Nanobody design against ribosomal RNA small subunit methyltransferase G

The target is ribosomal RNA small subunit methyltransferase G from Mycoplasmatota.

Target sequence: MYKRLVQEFFPKLDFENLEKYVNLIEFSNKNFNLTAFSGDILWKEGIFESIFTMNFIVGLVNNKENKKLKILDIGAGSGFPSIPFLITNPEIELTISESMQKRCQFLKDVSEKLDLKFNLICKPVQEINPQKFDIITARAVANLEKLEKITKKIHFPKTLLAFIKGPKVFNEVQNCKNCNYKIIKVNNNINKKIFIAFKQVS

Starting nanobody, numbered sequentially along the chain: EVQLVESGGGLVQAGGSLRLSCAASGSISDAVMMGWYRQAPGKQRVVVASILSGGLTRYSNSVKGRFTISRDNAKNTVYLQMNSLKPEDTAVYYCWLVTLDFRPYWGQGTQVTVSS

The predicted pose of the binder on its target:
Amino acid sequence: MYKRLVQEFFPKLDFENLEKYVNLIEFSNKNFNLTAFSGDILWKEGIFESIFTMNFIVGLVNNKENKKLKILDIGAGSGFPSIPFLITNPEIELTISESMQKRCQFLKDVSEKLDLKFNLICKPVQEINPQKFDIITARAVANLEKLEKITKKIHFPKTLLAFIKGPKVFNEVQNCKNCNYKIIKVNNNINKKIFIAFKQVS
Amino acid sequence: EVQLVESGGGLVQAGGSLRLSCAASGSISDAVMMGWYRQAPGKQRVVVASILSGGLTRYSNSVKGRFTISRDNAKNTVYLQMNSLKPEDTAVYYCWLVTLDFRPYWGQGTQVTVSS
Repeated sequence: MYKRLVQEFFPKLDFENLEKYVNLIEFSNKNFNLTAFSGDILWKEGIFESIFTMNFIVGLVNNKENKKLKILDIGAGSGFPSIPFLITNPEIELTISESMQKRCQFLKDVSEKLDLKFNLICKPVQEINPQKFDIITARAVANLEKLEKITKKIHFPKTLLAFIKGPKVFNEVQNCKNCNYKIIKVNNNINKKIFIAFKQVS
Repeated sequence: EVQLVESGGGLVQAGGSLRLSCAASGSISDAVMMGWYRQAPGKQRVVVASILSGGLTRYSNSVKGRFTISRDNAKNTVYLQMNSLKPEDTAVYYCWLVTLDFRPYWGQGTQVTVSS
């Protein structure tokens, strides 16, 4: 079902690259437990929702100058949400911070086999050299208090922090003192609720 | 619930131009992604162009450089400017959008015919 929806909404070349990426994930899952997602759930929650959620996040940025967006994805694991987005939006400048060695090696394999250009930093985000990103995002990495803490060194003016969260985000905001994240609901489907916690660094 | 109505199709000679419009019954500011696809007689539908909520655009290779997608949130309208038209561009053109709840909507389509 979701594989066909992705095929319908994206150019043939983009879909073929997404299919190659899915095949790499499924092959690596046979060798080690890369992700719990497989089959149609991988196309739904790994591919479809990643692309559309990242589209929403990019829409929060005021890009009047049409500049190449510099995006950091923290703890991407198998590459969600940023790799599906990069495949369908190759004009972005993507950096992935991933500290787990086996996942980092998988992301290297993805870059090589898809001829996909992105910067891969095999370190925790708090250990990278500070630099300005237009967008900092993460999916299923840590609560908001932890994310605020580990990204502190890269909070530059106008940087958008935008984190993909589930319903627990409302509890996380209560436990994150002096965190001024705004919460917006992305998916109103009663079976799944996706939220974006975001703020622009002043 | 969003309803989409396409207009601006018609008959045009090769090398000519058309501008398609897609009027939405509600606000498109909540749309995550919008676009156009086309279906030629006896063929599968193919994506032509898309525009993201952030303003980034994507085009199929067959139309790149000739077609331009745009959106006007104030008018709740998506446009497809089609220049340098070829007989191969003959198809029914459909507008589509996806909302924040990942629900897709499609228009009824508008015919574009390019004569040689």

Structures and outcomes alike are computed rather than measured, with each effect resting on how a structure prediction model scores the interface.

Round 1. M33I, in CDR1, leaves the score about level, so the starting sequence remains the working design. The binder's Met33 lies against the target's Phe10 and Phe52, and isoleucine reaches the same rings. The binder's Val32 and Ser53 pick up hydrogen bonds to target Asn55, with no net benefit. Either hydrophobic side chain, flexible or branched, seems able to cover this aromatic patch.

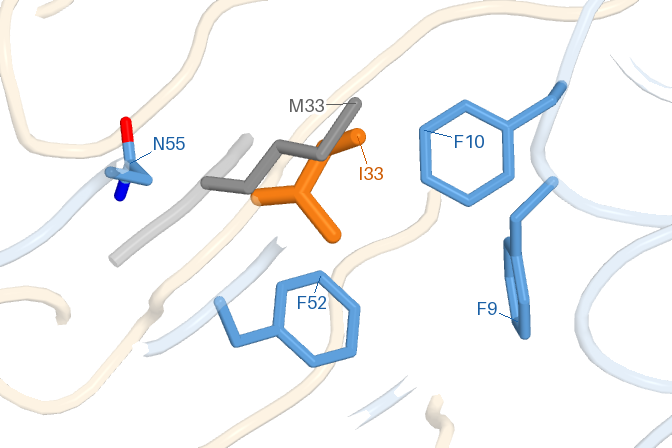
M33I, with the old side chain in gray, the new one in orange, and target residues Phe9, Phe10, Phe52 and Asn55 in blue. Here and below, any dashes link polar atoms that lie close in one sampled model; the text goes by what most predictions agree on, which may be fewer bonds.

Round 2. S53I+L100R is superior by the score and becomes the working design. In CDR2, Ser53 hydrogen-bonds to the backbone of target Asn55, whereas Ile53 packs against that residue. In CDR3, Leu100 touches the target's Phe56 and Val186; arginine keeps Phe56 and adds a hydrogen bond to the backbone of target Lys185. The binder's Arg58 also meets target Pro11. This round alone cannot divide the credit between the changes.

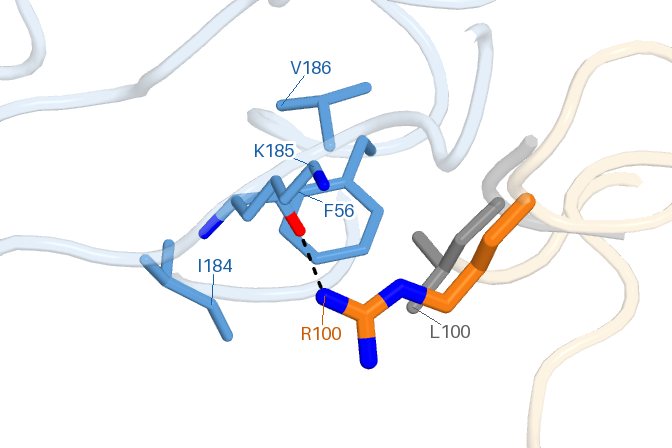
L100R, with target residues Phe56, Ile184, Lys185 and Val186.

Round 3. R100L, which restores leucine while keeping Ile53, scores as inferior to the working design. The model cannot place this variant reliably, so there are no new contacts to read. Still, the reversal shows that arginine matters in this background, perhaps because its aliphatic stem can rest on target Phe56 while its tip donates a hydrogen bond to the Lys185 backbone.

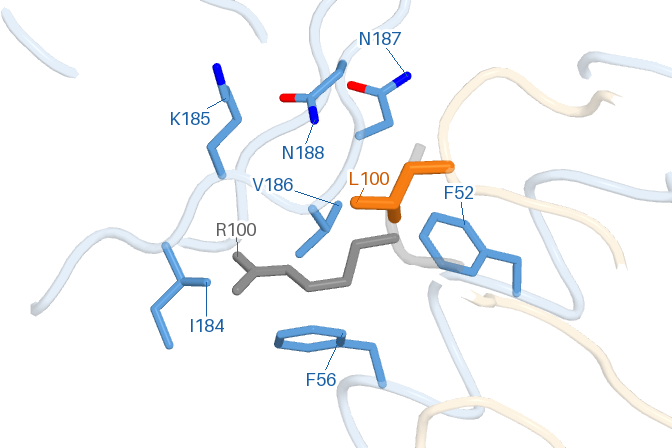
R100L, with the target's Phe52, Phe56 and Ile184 through Asn188.

Round 4. With G54E, in CDR2, the score is inferior, and glycine stays. The binder's Gly54 only grazes the target's Asn55, Val58 and Gly59, and the glutamate variant has no dependable predicted placement. A side chain may be awkward so near this helix, or the loop may need a backbone shape that glycine adopts most easily.

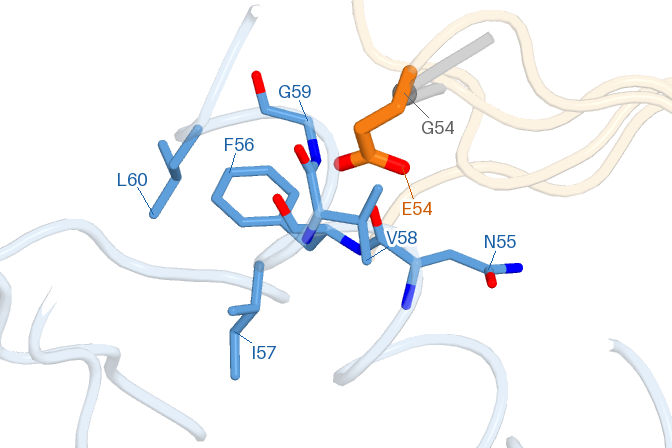
G54E, laid onto the earlier design's pose, with target residues Asn55 through Leu60.

Round 5. G54T is also inferior by the score and is dropped. Again the model settles on no trustworthy arrangement of the complex. Threonine is smaller than glutamate and uncharged, so charge alone is unlikely to be the trouble. The loss of glycine itself looks like the common cause.

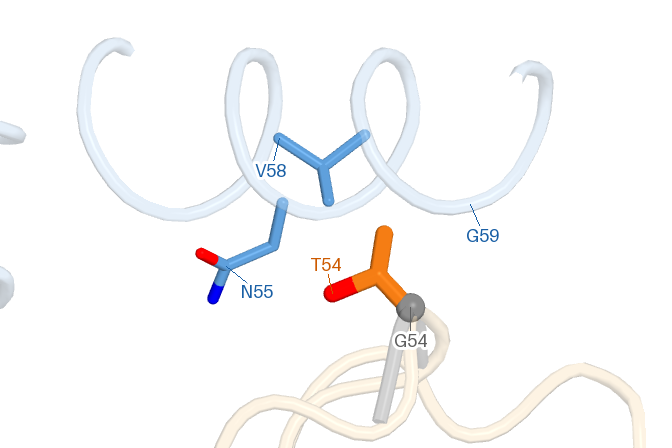
G54T, superimposed on the earlier design's pose, with the target's Asn55, Val58 and Gly59.

Round 6. W96Y, at the base of CDR3, makes no real difference to the score, and the working design keeps tryptophan. Both rings rest on target Phe9, and tyrosine adds a hydrogen bond to its backbone. Meanwhile the binder's Leu52 loses target Phe85, and its Asp101 loses target Asn188. The gain and losses may cancel, or an aromatic ring against Phe9 may be most of what this position supplies.

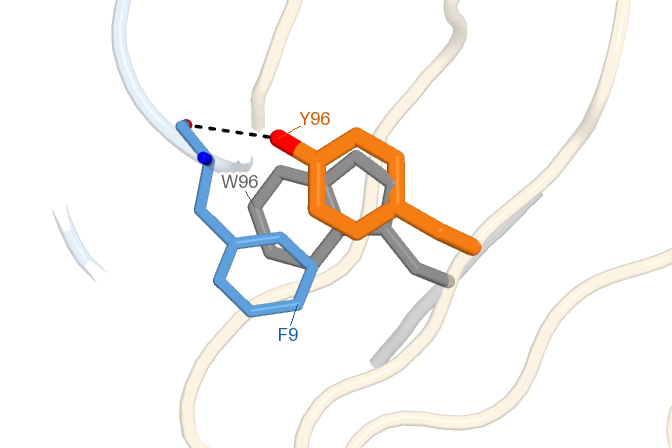
W96Y beside the target's Phe9.

Round 7. F102Y, in CDR3, earns a superior score and is carried forward. The binder's Phe102 already sits among the target's Phe48, Glu49, Phe52, Val186 and Asn187. Tyrosine keeps all but Val186, extends to the target's Tyr2, Lys44 and Ile190, and hydrogen-bonds to Glu49 and Asn187. A ring tipped with a hydroxyl plausibly suits a pocket that is partly aromatic and partly polar. Elsewhere, the binder's Met33 gains target Phe9 and Phe48 and its Arg58 bonds to the backbone of target Thr88, while its Leu52 and Asp101 lose the same contacts as in round 6.

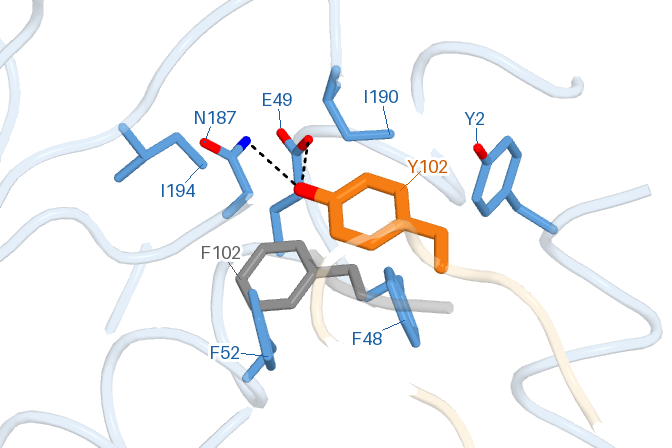
F102Y among target residues Tyr2, Phe48, Glu49, Phe52, Asn187 and Ile190.

Round 8. I53Q gives an inferior score, so isoleucine is retained. The binder's Ile53 lies across the target's Asn55 and Phe56, while glutamine touches only Phe56. Packing thins elsewhere too: the binder's Leu56, Arg100 and Tyr102 lose the target's Val58, Phe56 and Phe52, respectively. The longer, polar side chain may seat the loops less snugly against the helix.

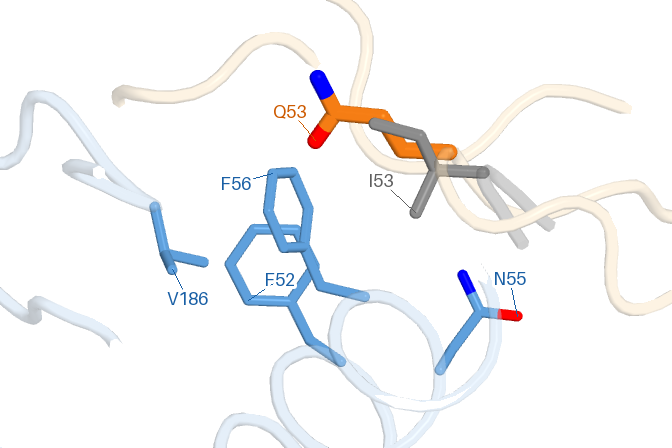
I53Q, with the target's Phe52, Asn55, Phe56 and Val186.

Round 9. L52M, in CDR2, is far superior by the score and joins the working design. Methionine touches the target's Phe10 and Asn55, just as leucine does. The binder's Arg100 gains a hydrogen bond to the backbone of target Val186, while its Ile53 leaves target Asn55 and its Arg58 leaves target Thr88. These contacts do not readily explain so large an effect. Possibly the unbranched, flexible methionine lets the whole binder settle a little differently.

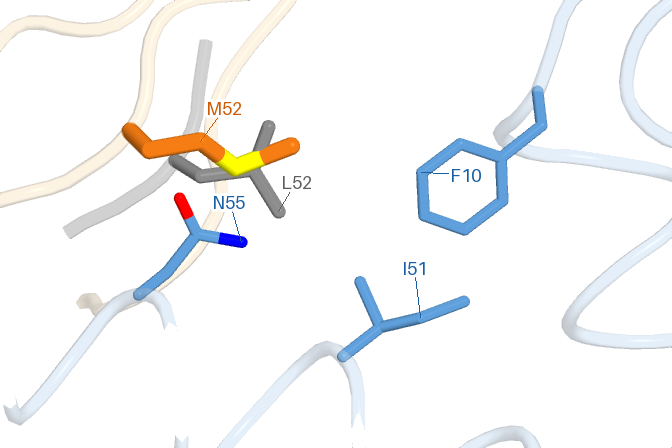
L52M, with target residues Phe10, Ile51 and Asn55.

Round 10. G54Q comes out far inferior on the score and is not kept. Where glycine hardly meets the target, glutamine hydrogen-bonds to target Asn55 and packs against it and Gly59. Over in CDR3, however, the binder's Tyr102 loses its bond to target Asn187 and its contact with Ile190. Charged, branched and neutral amide side chains have now all fared poorly here, which suggests that the fit depends on glycine's small size or backbone freedom.

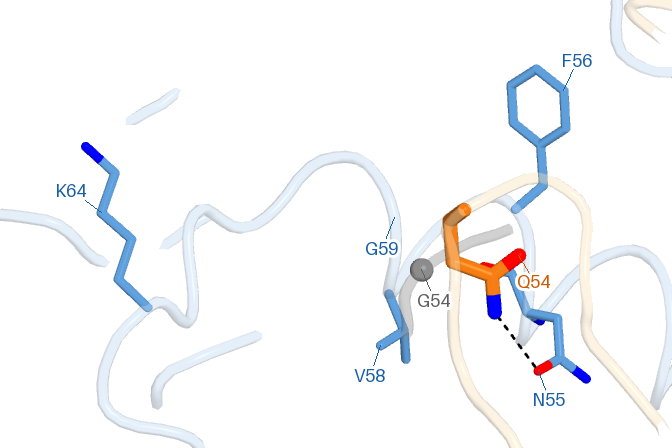
G54Q, with the target's Asn55, Phe56, Val58, Gly59 and Lys64.

Round 11. For M52L+Y102L the score is far inferior, and neither change is adopted. The binder's Leu52 keeps target Asn55 but loses Phe10. Its Leu102 reaches only the target's Tyr2 and Phe48, giving up the rest of tyrosine's packing and the bonds to Glu49 and Asn187. The bond from binder Arg100 to target Val186 also goes. Both changes remove residues that helped earlier, so both may contribute.

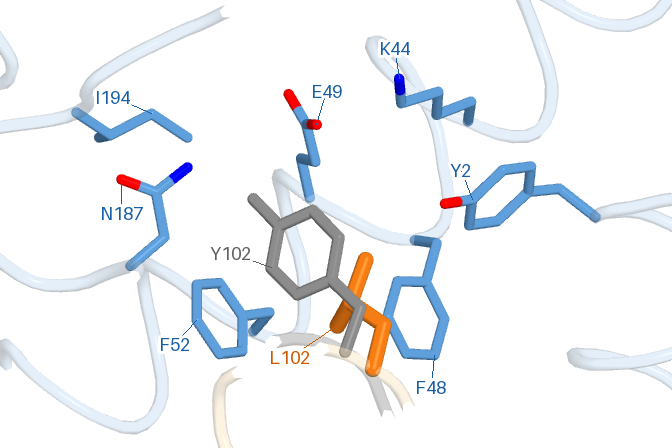
Y102L from the paired change, with target residues including Tyr2, Phe48, Glu49, Phe52 and Asn187.

Round 12. Y102F removes just the hydroxyl, and by the score it is far inferior. The ring still sits against the target's Tyr2, Phe48, Glu49 and Phe52, but the hydrogen bonds to Glu49 and Asn187 vanish, along with packing on Asn187 and Ile190. The binder's Arg100 also loses its main-chain bond with target Asn188. Tyrosine stays; its hydroxyl appears to tie CDR3 to the target's helix and loop at once.

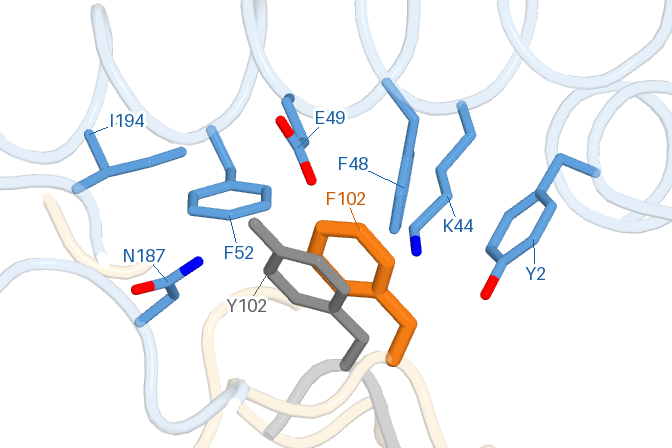
Y102F, with the target's Tyr2, Lys44, Phe48, Glu49, Phe52 and Asn187.

Round 13. M33D scores as far inferior and is set aside. In the working design, Met33 nestles among the target's Phe9, Phe10, Phe48 and Phe52; with aspartate, the predicted complex is too uncertain to interpret. Burying a short, charged side chain among those rings would mean shedding water with no polar partner in return. Given that isoleucine is tolerated, hydrophobic character is the likely requirement.

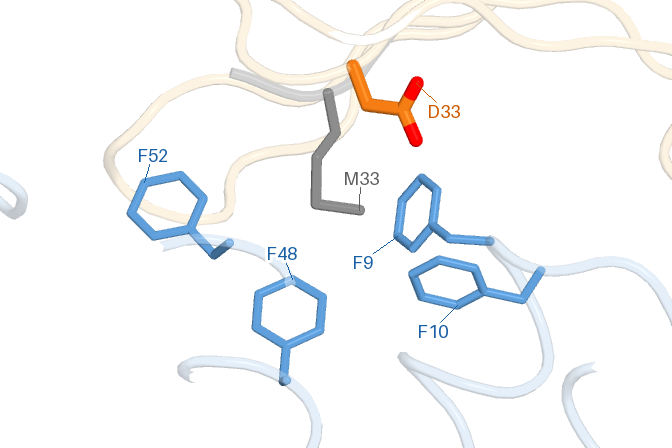
M33D, with target residues Phe9, Phe10, Phe48 and Phe52.

Round 14. Y102L, now on its own, is far inferior to the working design by the score. Leucine touches the target's Tyr2, Lys44, Phe48 and Phe52 but has no polar group for Glu49 or Asn187, and binder Arg100 again loses its main-chain bond with target Asn188. This change is therefore costly even with the binder's Met52 in place. Hydrophobic filling alone does not seem to satisfy the pocket.

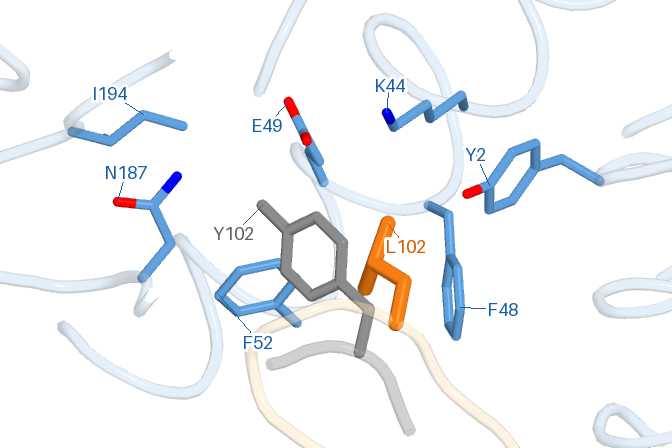
Y102L as a single change, with the target's Tyr2, Lys44, Phe48, Glu49, Phe52 and Asn187.

Round 15. Y102E likewise yields a far inferior score, leaving tyrosine in place. Glutamate hydrogen-bonds to target Tyr2 and lies against Phe48 and Phe52, but it brings its negative charge close to target Glu49 and makes neither of tyrosine's bonds. The binder's Arg100 also stops packing against target Asn188. Repulsion probably adds to the cost, although the neutral replacements show that losing tyrosine is damaging even without it.

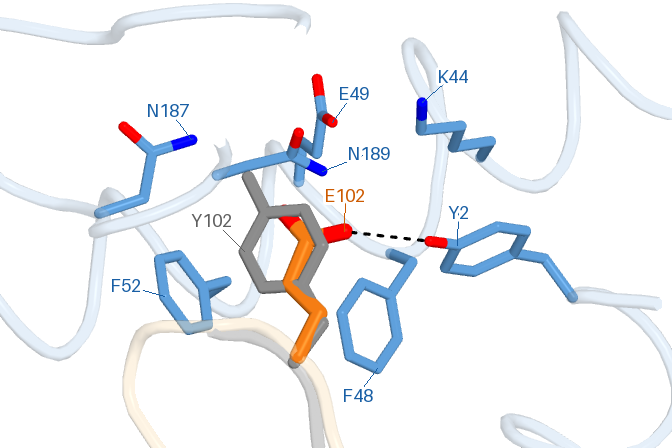
Y102E, with target residues including Tyr2, Phe48, Glu49, Phe52 and Asn187.

Round 16. R100Y is judged far inferior by the score, and arginine remains. In the working design, Arg100 hydrogen-bonds to the backbone of the target's Lys185 and Val186 and pairs main chain to main chain with Asn188. Tyrosine merely leans on the target's Val186 and Asn187, and the binder's Tyr102 loses its hold on Asn187. New contacts elsewhere, such as binder Val32 with target Phe48, do not compensate. This exposed stretch of backbone appears to favor arginine's hydrogen-bond donors over added packing.

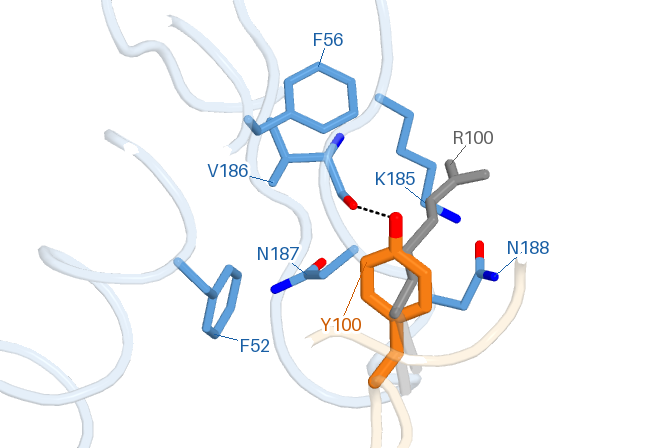
R100Y, with the target's Phe52, Phe56 and Lys185 through Asn188.

Round 17. W96H+R100K produces a far inferior score, and both changes are discarded. The binder's His96 stays on target Phe9 with a smaller ring and adds a hydrogen bond to Glu8. Its Lys100 keeps the positive charge and the main-chain bond with target Asn188, yet makes no bonds to the target's Lys185 or Val186. Lysine's amine may be a poor substitute for the broad guanidinium group, but histidine could equally share the blame, since neither change is tested alone.

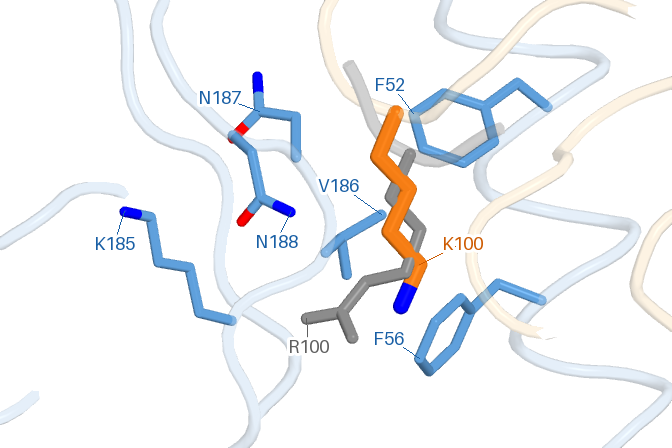
R100K, with target residues Phe52, Phe56 and Lys185 through Asn188.

Round 18. R100E is far inferior in score, and the working design stands. Glutamate makes a hydrogen bond to the backbone of target Asn188 but none to Lys185 or Val186, as expected of a carboxylate that cannot donate to backbone carbonyls. The binder's Tyr102 also loses the target's Asn187 and Ile190, and scattered gains by its Ile53, Arg58 and Val98 do not offset this. Binder positions 100 and 102 seem to support each other along this loop.

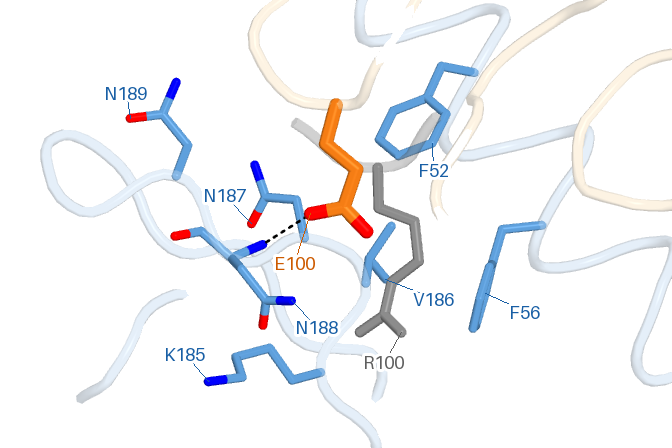
R100E, with the target's Phe52, Phe56 and Lys185 through Asn189.

The best design overall is the one from round 9, carrying L52M+S53I+L100R+F102Y. It is far superior to the start by the score, and its interface is predicted with confidence.

Final nanobody: EVQLVESGGGLVQAGGSLRLSCAASGSISDAVMMGWYRQAPGKQRVVVASIMIGGLTRYSNSVKGRFTISRDNAKNTVYLQMNSLKPEDTAVYYCWLVTRDYRPYWGQGTQVTVSS

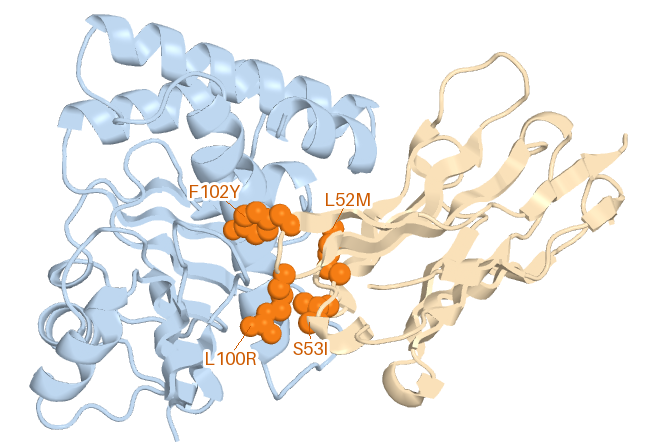
The whole final complex, with the target in pale blue, the binder in pale orange and the side chains changed by L52M+S53I+L100R+F102Y as orange spheres.

Against this target, the predictions favor hydrophobic cover for its phenylalanine-rich surface, with well-placed hydrogen bonds alongside. In the binder's CDR3, they favor tyrosine at 102, with its ring against the target's Phe48 and Phe52 and its hydroxyl between Glu49 and Asn187. At binder position 100 they favor arginine, bonding to the backbone of the target's Lys185 and Val186. Position 96 takes a large aromatic, tryptophan or tyrosine, against target Phe9.

In the binder's CDR1 and CDR2, the predictions favor methionine or isoleucine at 33, methionine over leucine at 52, isoleucine over glutamine at 53, and glycine at 54. The modelled interface also includes binder Val47 against the target's Phe9, Phe10 and Pro11, and a salt bridge from binder Arg58 to target Asp14, though no round tests either position.

On the same predicted evidence, the binder should avoid acidic residues at 33, 54, 100 and 102, a side chain at 54, loss of the tyrosine hydroxyl at 102, and packing in place of hydrogen bonds at 100. An extra local hydrogen bond does not by itself improve predicted binding, and many of the poorest variants loosen CDR3's hold on the target from Lys185 to Ile190.